Reshaping a nanobody against a Clostridium CBS domain protein

The starting design is a nanobody with no reliably modelled position on its target, a CBS domain protein from Clostridium. Every structure and every effect on binding here is computed, and none is measured.

Target sequence: MKINDIMTKEVVKINSNESINKAAKMMKEHDIGAVPVYDNDKVIGIITDRDIVVRAIADEKNSQSTTIREVMTSNPVCLNSDEAVTEAARVMSERQIRRIIVKDNEEVKGIVSLGDLAVEKIPKEEIGETLKEISIPCSPSL

Starting nanobody: EVQLVESGGGVVQPGGSLRLSCVASRIILIGSDMAWYRQTPGNQRDWLATISSNGDTIYADSVKGRFTVSRDNAKNTVYLQMNSLRPEDTALYYCRDKEHGYWGQGTLVTVSS

Modelled complex:
Amino acid sequence: MKINDIMTKEVVKINSNESINKAAKMMKEHDIGAVPVYDNDKVIGIITDRDIVVRAIADEKNSQSTTIREVMTSNPVCLNSDEAVTEAARVMSERQIRRIIVKDNEEVKGIVSLGDLAVEKIPKEEIGETLKEISIPCSPSL
Amino acid sequence: EVQLVESGGGVVQPGGSLRLSCVASRIILIGSDMAWYRQTPGNQRDWLATISSNGDTIYADSVKGRFTVSRDNAKNTVYLQMNSLRPEDTALYYCRDKEHGYWGQGTLVTVSS
Repeated sequence: MKINDIMTKEVVKINSNESINKAAKMMKEHDIGAVPVYDNDKVIGIITDRDIVVRAIADEKNSQSTTIREVMTSNPVCLNSDEAVTEAARVMSERQIRRIIVKDNEEVKGIVSLGDLAVEKIPKEEIGETLKEISIPCSPSL
Repeated sequence: EVQLVESGGGVVQPGGSLRLSCVASRIILIGSDMAWYRQTPGNQRDWLATISSNGDTIYADSVKGRFTVSRDNAKNTVYLQMNSLRPEDTALYYCRDKEHGYWGQGTLVTVSS
């Protein structure tokens, strides 16, 4: 089973200099929890509903004046759409992340989430072991 | 508990330079996006710069070209090099672990003649 088979293919995007208020509205309108963040047609990060809550709302930041680039996760993990779903599960466990940008060459094709993996399209023994591991990544070379 | 400790603050004249350090304990910074903020009395903390786990950087427009963020993962440390300092740069400077939301206690920078 390939990442392309389970990923969310409708990808909205938002510029890093926009407000987190605009990001939240986009999440509501599209019923999504994560949005790829672009600058000059290049993906530079990902912003999630958790990012907004934890990094802005919890600090009482103004949602209309706080920019996405302040709040976003600026080191998005990317995988190719033709890679195995078990590779996505492995990377999520090693990197302690819940979402991966799916990118072929320089084009974003979708987002695969931990929830996508839990839809029972993957052998449970592989994903069950991944979900049980809680660790902080030791090296960025992984 | 996790501690982020900023240092390197002090008094400097306009046009001067300072280098701030942020050292972390009980977490490994190598996998985290780290950020610098500053705060003036009566205001919220203003974001200045972020450095990703792989070293990519992004800056607020107000400091781009004057401030540089870097990291030394072997020392579990993030730096903020501040050049061409102005009186309006006077503030408490904080580092932040964006993954977990931890803040340091801050280091005071005063730019005055």

Numbering runs sequentially along each chain, not by an antibody scheme, and residues are the nanobody's unless marked as the target's. CDR1, CDR2 and CDR3 are its binding loops. Each candidate is made from, and compared with, the best design so far, called the parent.

What do Ile58Phe and Tyr59Phe do in CDR2?

Prediction: The pair is predicted to stabilize the complex and is carried forward. The nanobody now takes a defined position. Phe58 rests against target Ile44, Met72 and Ser74, while the backbone of Phe59 hydrogen-bonds to target Arg69. An aromatic ring plausibly suits the nonpolar isoleucine and methionine, although this candidate cannot separate the two swaps.

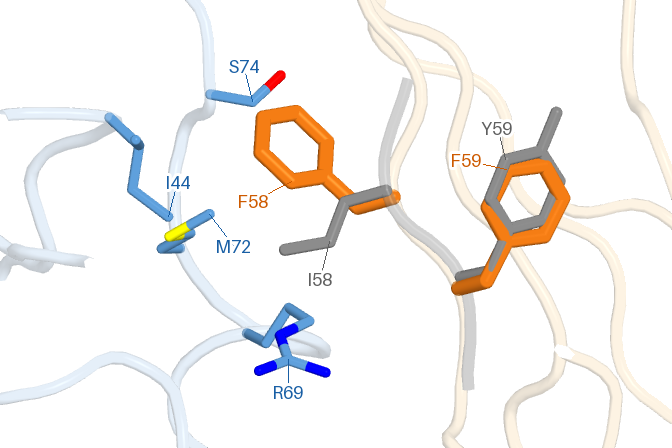
Ile58Phe and Tyr59Phe beside target Ile44, Arg69, Met72 and Ser74, with old side chains gray, new ones orange and target residues blue. In every panel, a dashed line is a polar contact in that particular model; a bond that most other predictions lack is treated as absent in the text.

How do Ser52Tyr and Phe58Leu, both in CDR2, fare?

Prediction: They are expected to destabilize the complex greatly, leaving no dependable placement. Ser52 only grazes target Ser74 and Asn75, where tyrosine may not fit, and leucine may cover the patch around target Met72 less well than a ring.

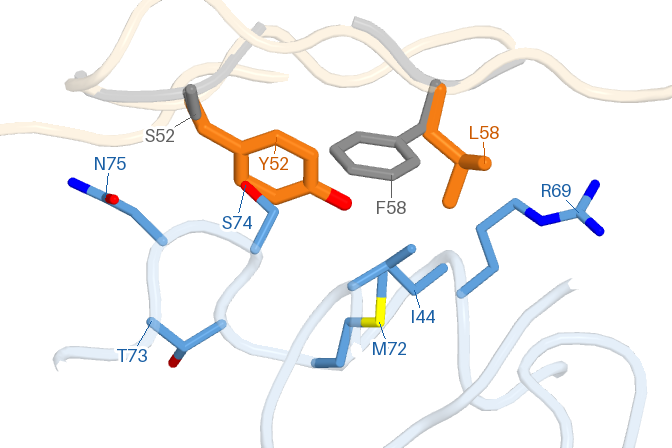
Ser52Tyr and Phe58Leu on the parent's pose, near target Ile44, Met72, Ser74 and Asn75.

What about Ser53Tyr with Asn54Leu in the same loop?

Prediction: This candidate is predicted to destabilize the complex. Ser53 and Asn54 both hydrogen-bond to target Asn75 in the parent. Disturbing those bonds with larger or less polar side chains may be why the docking becomes uncertain.

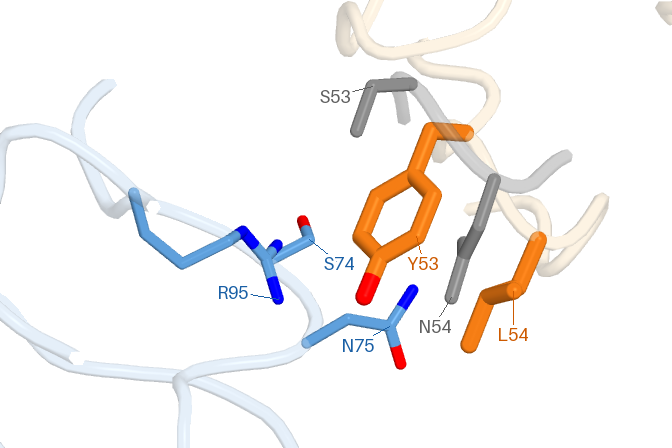
Ser53Tyr and Asn54Leu near target Ser74, Asn75 and Arg95.

What follows from Phe59Tyr in CDR2 with Glu99Thr in CDR3?

Prediction: Computed stability is about unchanged, and the parent stays. Either ring at 59 allows the backbone bond to target Arg69, and either residue at 99 just brushes target Arg55. Since restoring tyrosine is tolerated, Phe58 probably accounts for the first gain.

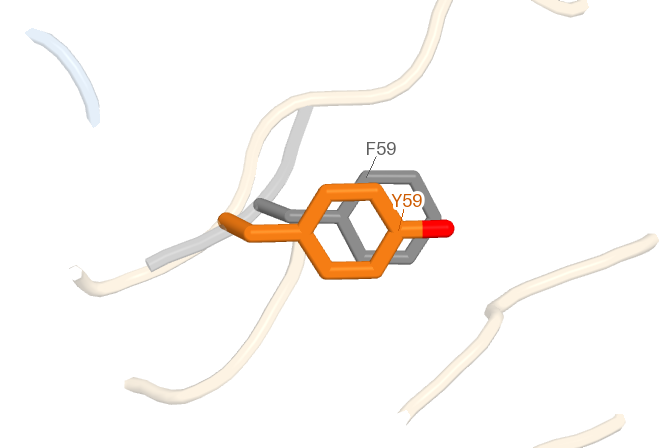
Phe59Tyr, with no target residue close enough to draw.

How does CDR2 respond to Asp56Thr and Phe58Ser?

Prediction: A large destabilization is predicted, with no settled binding position. Asp56 has no consistent partner, whereas serine at 58 removes the ring lying against target Ile44 and Met72. That loss is the likelier cause, though it is not isolated.

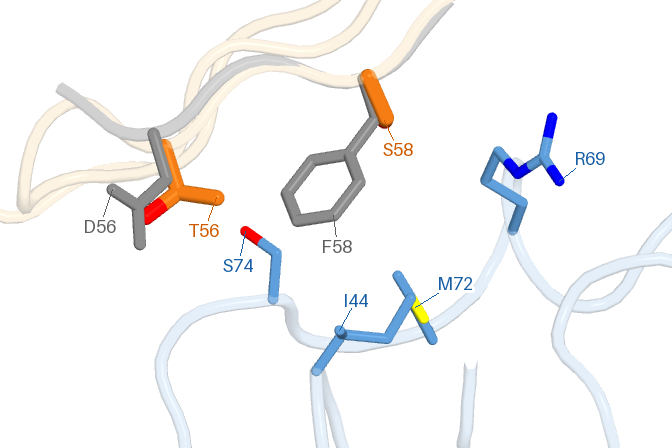
Asp56Thr and Phe58Ser on the parent's pose, beside target Ile44, Arg69, Met72 and Ser74.

What happens with Asp33Glu in CDR1, Asn54Arg in CDR2 and Arg96Leu in CDR3?

Prediction: Together they strongly destabilize the modelled complex, whose arrangement becomes unclear. In the parent, Asp33 hydrogen-bonds to the backbone and side chain of target Ser74, Asn54 bonds to target Asn75, and Arg96 forms a salt bridge with target Asp59. Leucine cannot keep that bridge, and the longer glutamate and arginine may overshoot their partners.

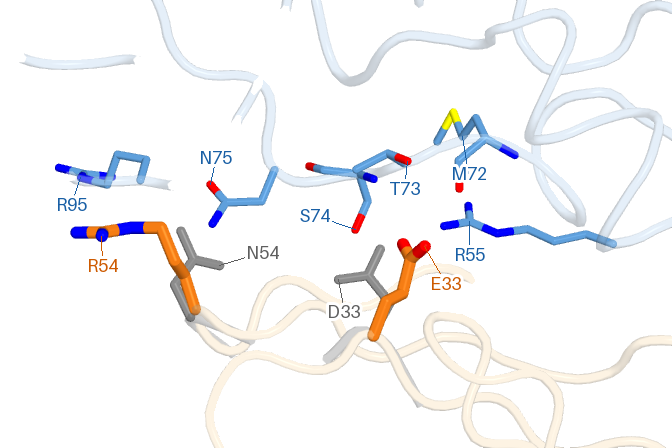
Asp33Glu and Asn54Arg on the parent's pose, near target Thr73, Ser74, Asn75 and Arg95.

And Asp33Leu in CDR1 with Ser53Leu in CDR2?

Prediction: These swaps are predicted to destabilize the complex severely. Leucine side chains cannot reproduce the hydrogen bonds from Asp33 to target Ser74 or from Ser53 to target Asn75, which may explain why no clear pose emerges.

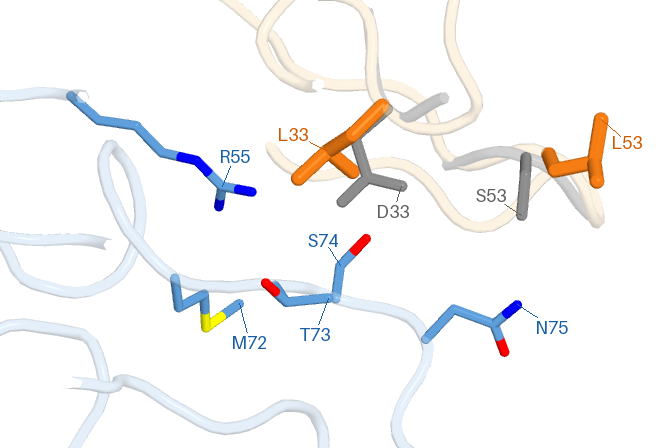
Asp33Leu and Ser53Leu on the parent's pose, near target Thr73, Ser74 and Asn75.

Where does Asp33Asn in CDR1 with Phe58Leu in CDR2 lead?

Prediction: The computed complex is greatly destabilized and its geometry is unreliable. Asparagine keeps aspartate's size but drops the charge beside target Ser74, while leucine replaces the ring on target Ile44 and Met72. Either change could be responsible.

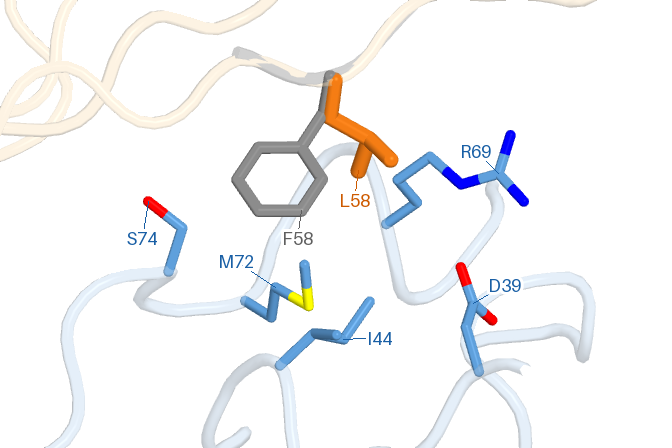
Phe58Leu on the parent's pose, beside target Ile44, Arg69, Met72 and Ser74.

What does Asn54Phe do alone in CDR2?

Prediction: It is predicted to destabilize the complex, and the placement turns doubtful. Phenylalanine cannot supply asparagine's hydrogen bond to target Asn75, which this parent appears to rely on.

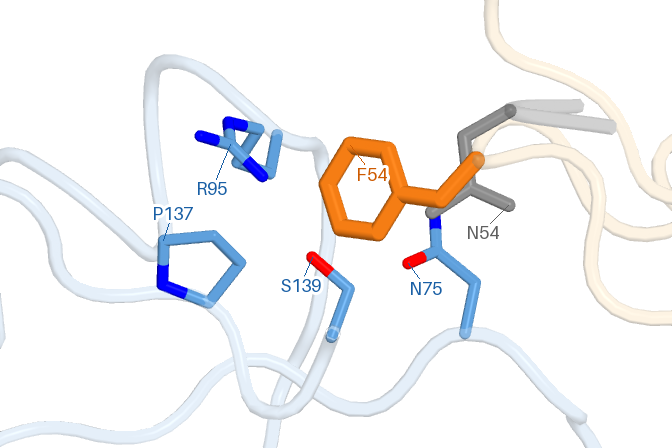
Asn54Phe near target Asn75, Arg95, Pro137 and Ser139.

How about Ser52Thr with Ser53Asp, also in CDR2?

Prediction: Destabilization is expected, without a trustworthy pose. Threonine adds a methyl group near target Ser74 and Asn75, and aspartate puts a charge where Ser53 bonds to that asparagine. Crowding or a disturbed bond could be the cause.

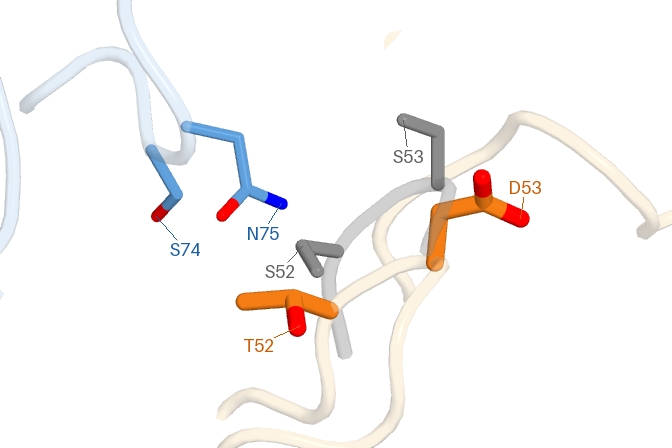
Ser52Thr and Ser53Asp beside target Ser74 and Asn75.

What does Ser52Gly do by itself?

Prediction: This CDR2 swap is predicted to stabilize the complex and joins the parent. Serine skims target Ser74 and Asn75, glycine skims only the former, and Asp33 gains packing against target Ser74. Removing the side chain may let this target loop settle closer, consistent with the setbacks for candidates carrying tyrosine or threonine here.

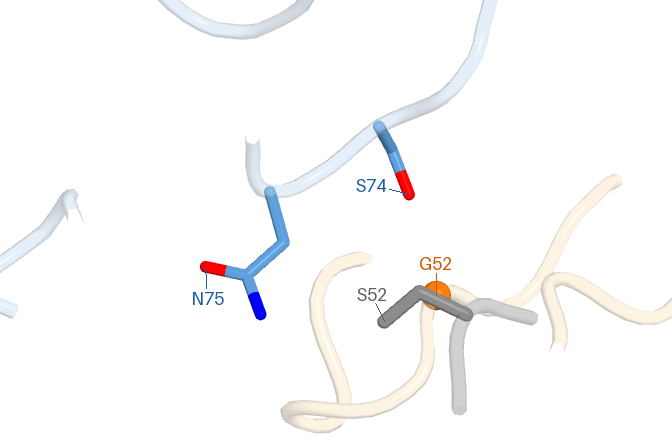
Ser52Gly beside target Ser74 and Asn75.

What is the effect of Lys98Arg in CDR3?

Prediction: It sharply destabilizes the modelled complex, and the nanobody loses its defined position. Lys98 hydrogen-bonds to the backbone of target Glu70 and Met72, and its own backbone bonds to target Arg55 despite their neighbouring positive charges. Arginine keeps the charge, but its broad, flat tip probably fits poorly where lysine's compact amine sits.

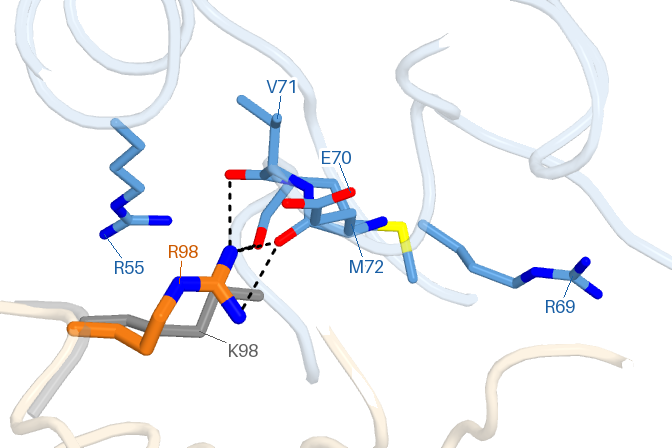
Lys98Arg among target Arg55, Glu70, Val71 and Met72.

What comes of Ile30Arg in CDR1 with His100Lys in CDR3?

Prediction: The pair is expected to stabilize the complex, and both swaps are kept. Neither position touches the target consistently before or after, and Arg96 loses a hydrogen bond to the backbone of target Arg55. The contacts do not explain this gain.

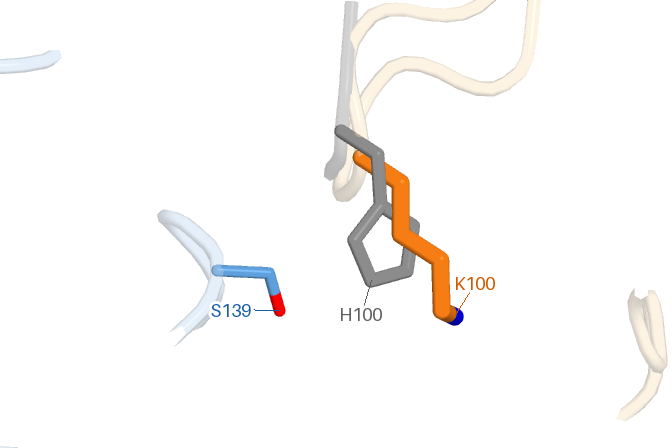
His100Lys with target Ser139.

How does Asn54Phe in CDR2 behave on this parent?

Prediction: Modelled stability stays about level, and the swap is not kept. Asn54 now just lies against target Asn75, as does phenylalanine. Asp56 gains contact with that same residue, and Arg96 regains its bond to target Arg55. With no hydrogen bond left to lose at 54, the swap apparently costs less than it did earlier.

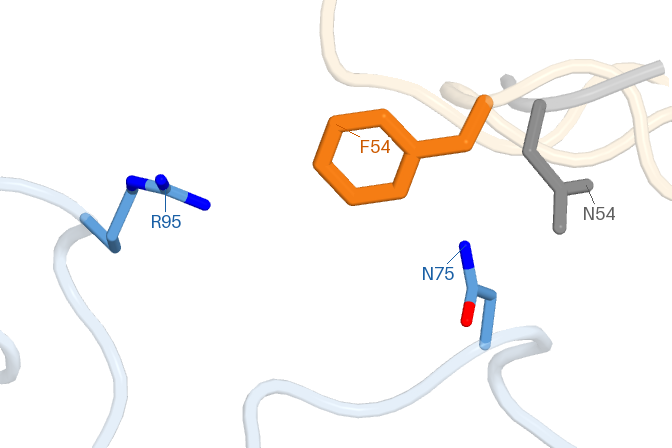
Asn54Phe beside target Asn75 and Arg95.

What if Asn54Phe comes with Gly31Asn and Ser32Asp in CDR1?

Prediction: The trio is predicted to stabilize the complex, and this candidate becomes the parent. Where Asn54 meets target Asn75, Phe54 instead meets target Val77 and Arg95, whose hydrocarbon portions can support a ring. Asp33 gains packing with target Thr73, and Lys98 with target Arg55. Positions 31 and 32 have no lasting contact in either form, but since Asn54Phe alone is neutral, they may help indirectly by shaping the loops.

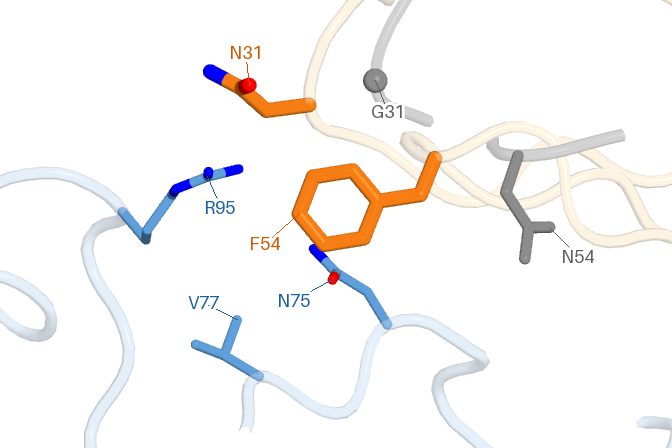
Asn54Phe and Gly31Asn with target Asn75, Val77 and Arg95.

What do Phe58Trp in CDR2 and Arg96Lys in CDR3 bring?

Prediction: They destabilize the computed complex, so the parent stands. Tryptophan retains contact with target Ile44, Met72 and Ser74 but not Arg69. Lysine keeps the salt bridge to target Asp59 but loses the bond to the backbone of target Arg55. Asp33 also parts from target Thr73 and Phe54 from target Val77, suggesting a wider shift in fit.

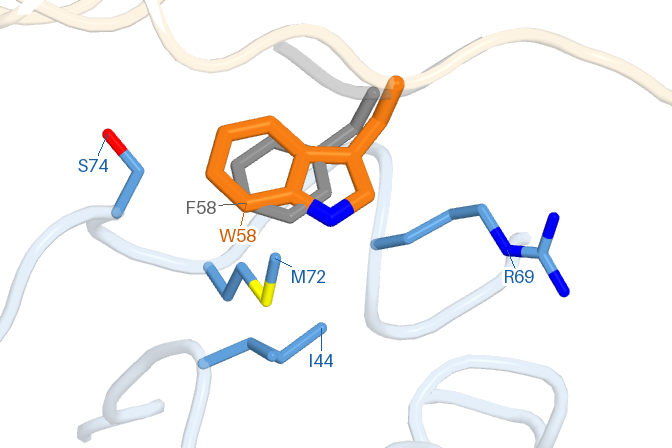
Phe58Trp beside target Ile44, Arg69, Met72 and Ser74.

The best design overall carries Ile30Arg, Gly31Asn, Ser32Asp, Ser52Gly, Asn54Phe, Ile58Phe, Tyr59Phe and His100Lys. It is predicted to form a far more stable complex than the start, with moderate confidence in the interface.

Final nanobody: EVQLVESGGGVVQPGGSLRLSCVASRIILRNDDMAWYRQTPGNQRDWLATIGSFGDTFFADSVKGRFTVSRDNAKNTVYLQMNSLRPEDTALYYCRDKEKGYWGQGTLVTVSS

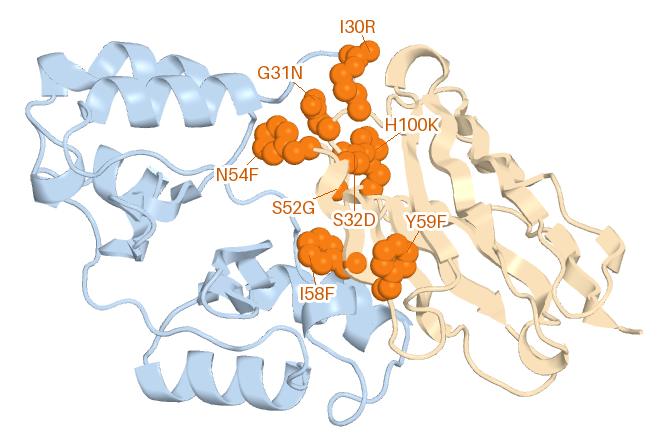
The whole final complex, with the target pale blue, the nanobody pale orange and side chains that differ from the start as orange spheres.

Against this target, the predictions favor nonpolar packing combined with closely fitted polar contacts. Phenylalanine at 58 covers target Ile44, Arg69, Met72 and Ser74. Aspartate at 33 bonds to the backbone of target Ser74, arginine at 96 pairs with target Asp59, and lysine at 98 reaches the backbone of target Glu70 and Met72. Glycine is preferred at 52, while phenylalanine at 54 is favored only alongside the swaps at 31 and 32.

The unchanged framework adds contacts from Tyr37 and Trp47 around target Glu70, and from Gln44 and Arg45 to target Glu60 and Lys61. Position 59 bonds through its backbone and appears to accept either phenylalanine or tyrosine. Glu99 ends up in a salt bridge with target Arg55.

The predictions argue against arginine at 98 and, on the less direct evidence of combined swaps, against bulk at 52 or replacing Asp33, Ser53, Phe58 or Arg96. Matching a residue's charge does not ensure a matching fit, and a swap judged on one parent can behave differently on another.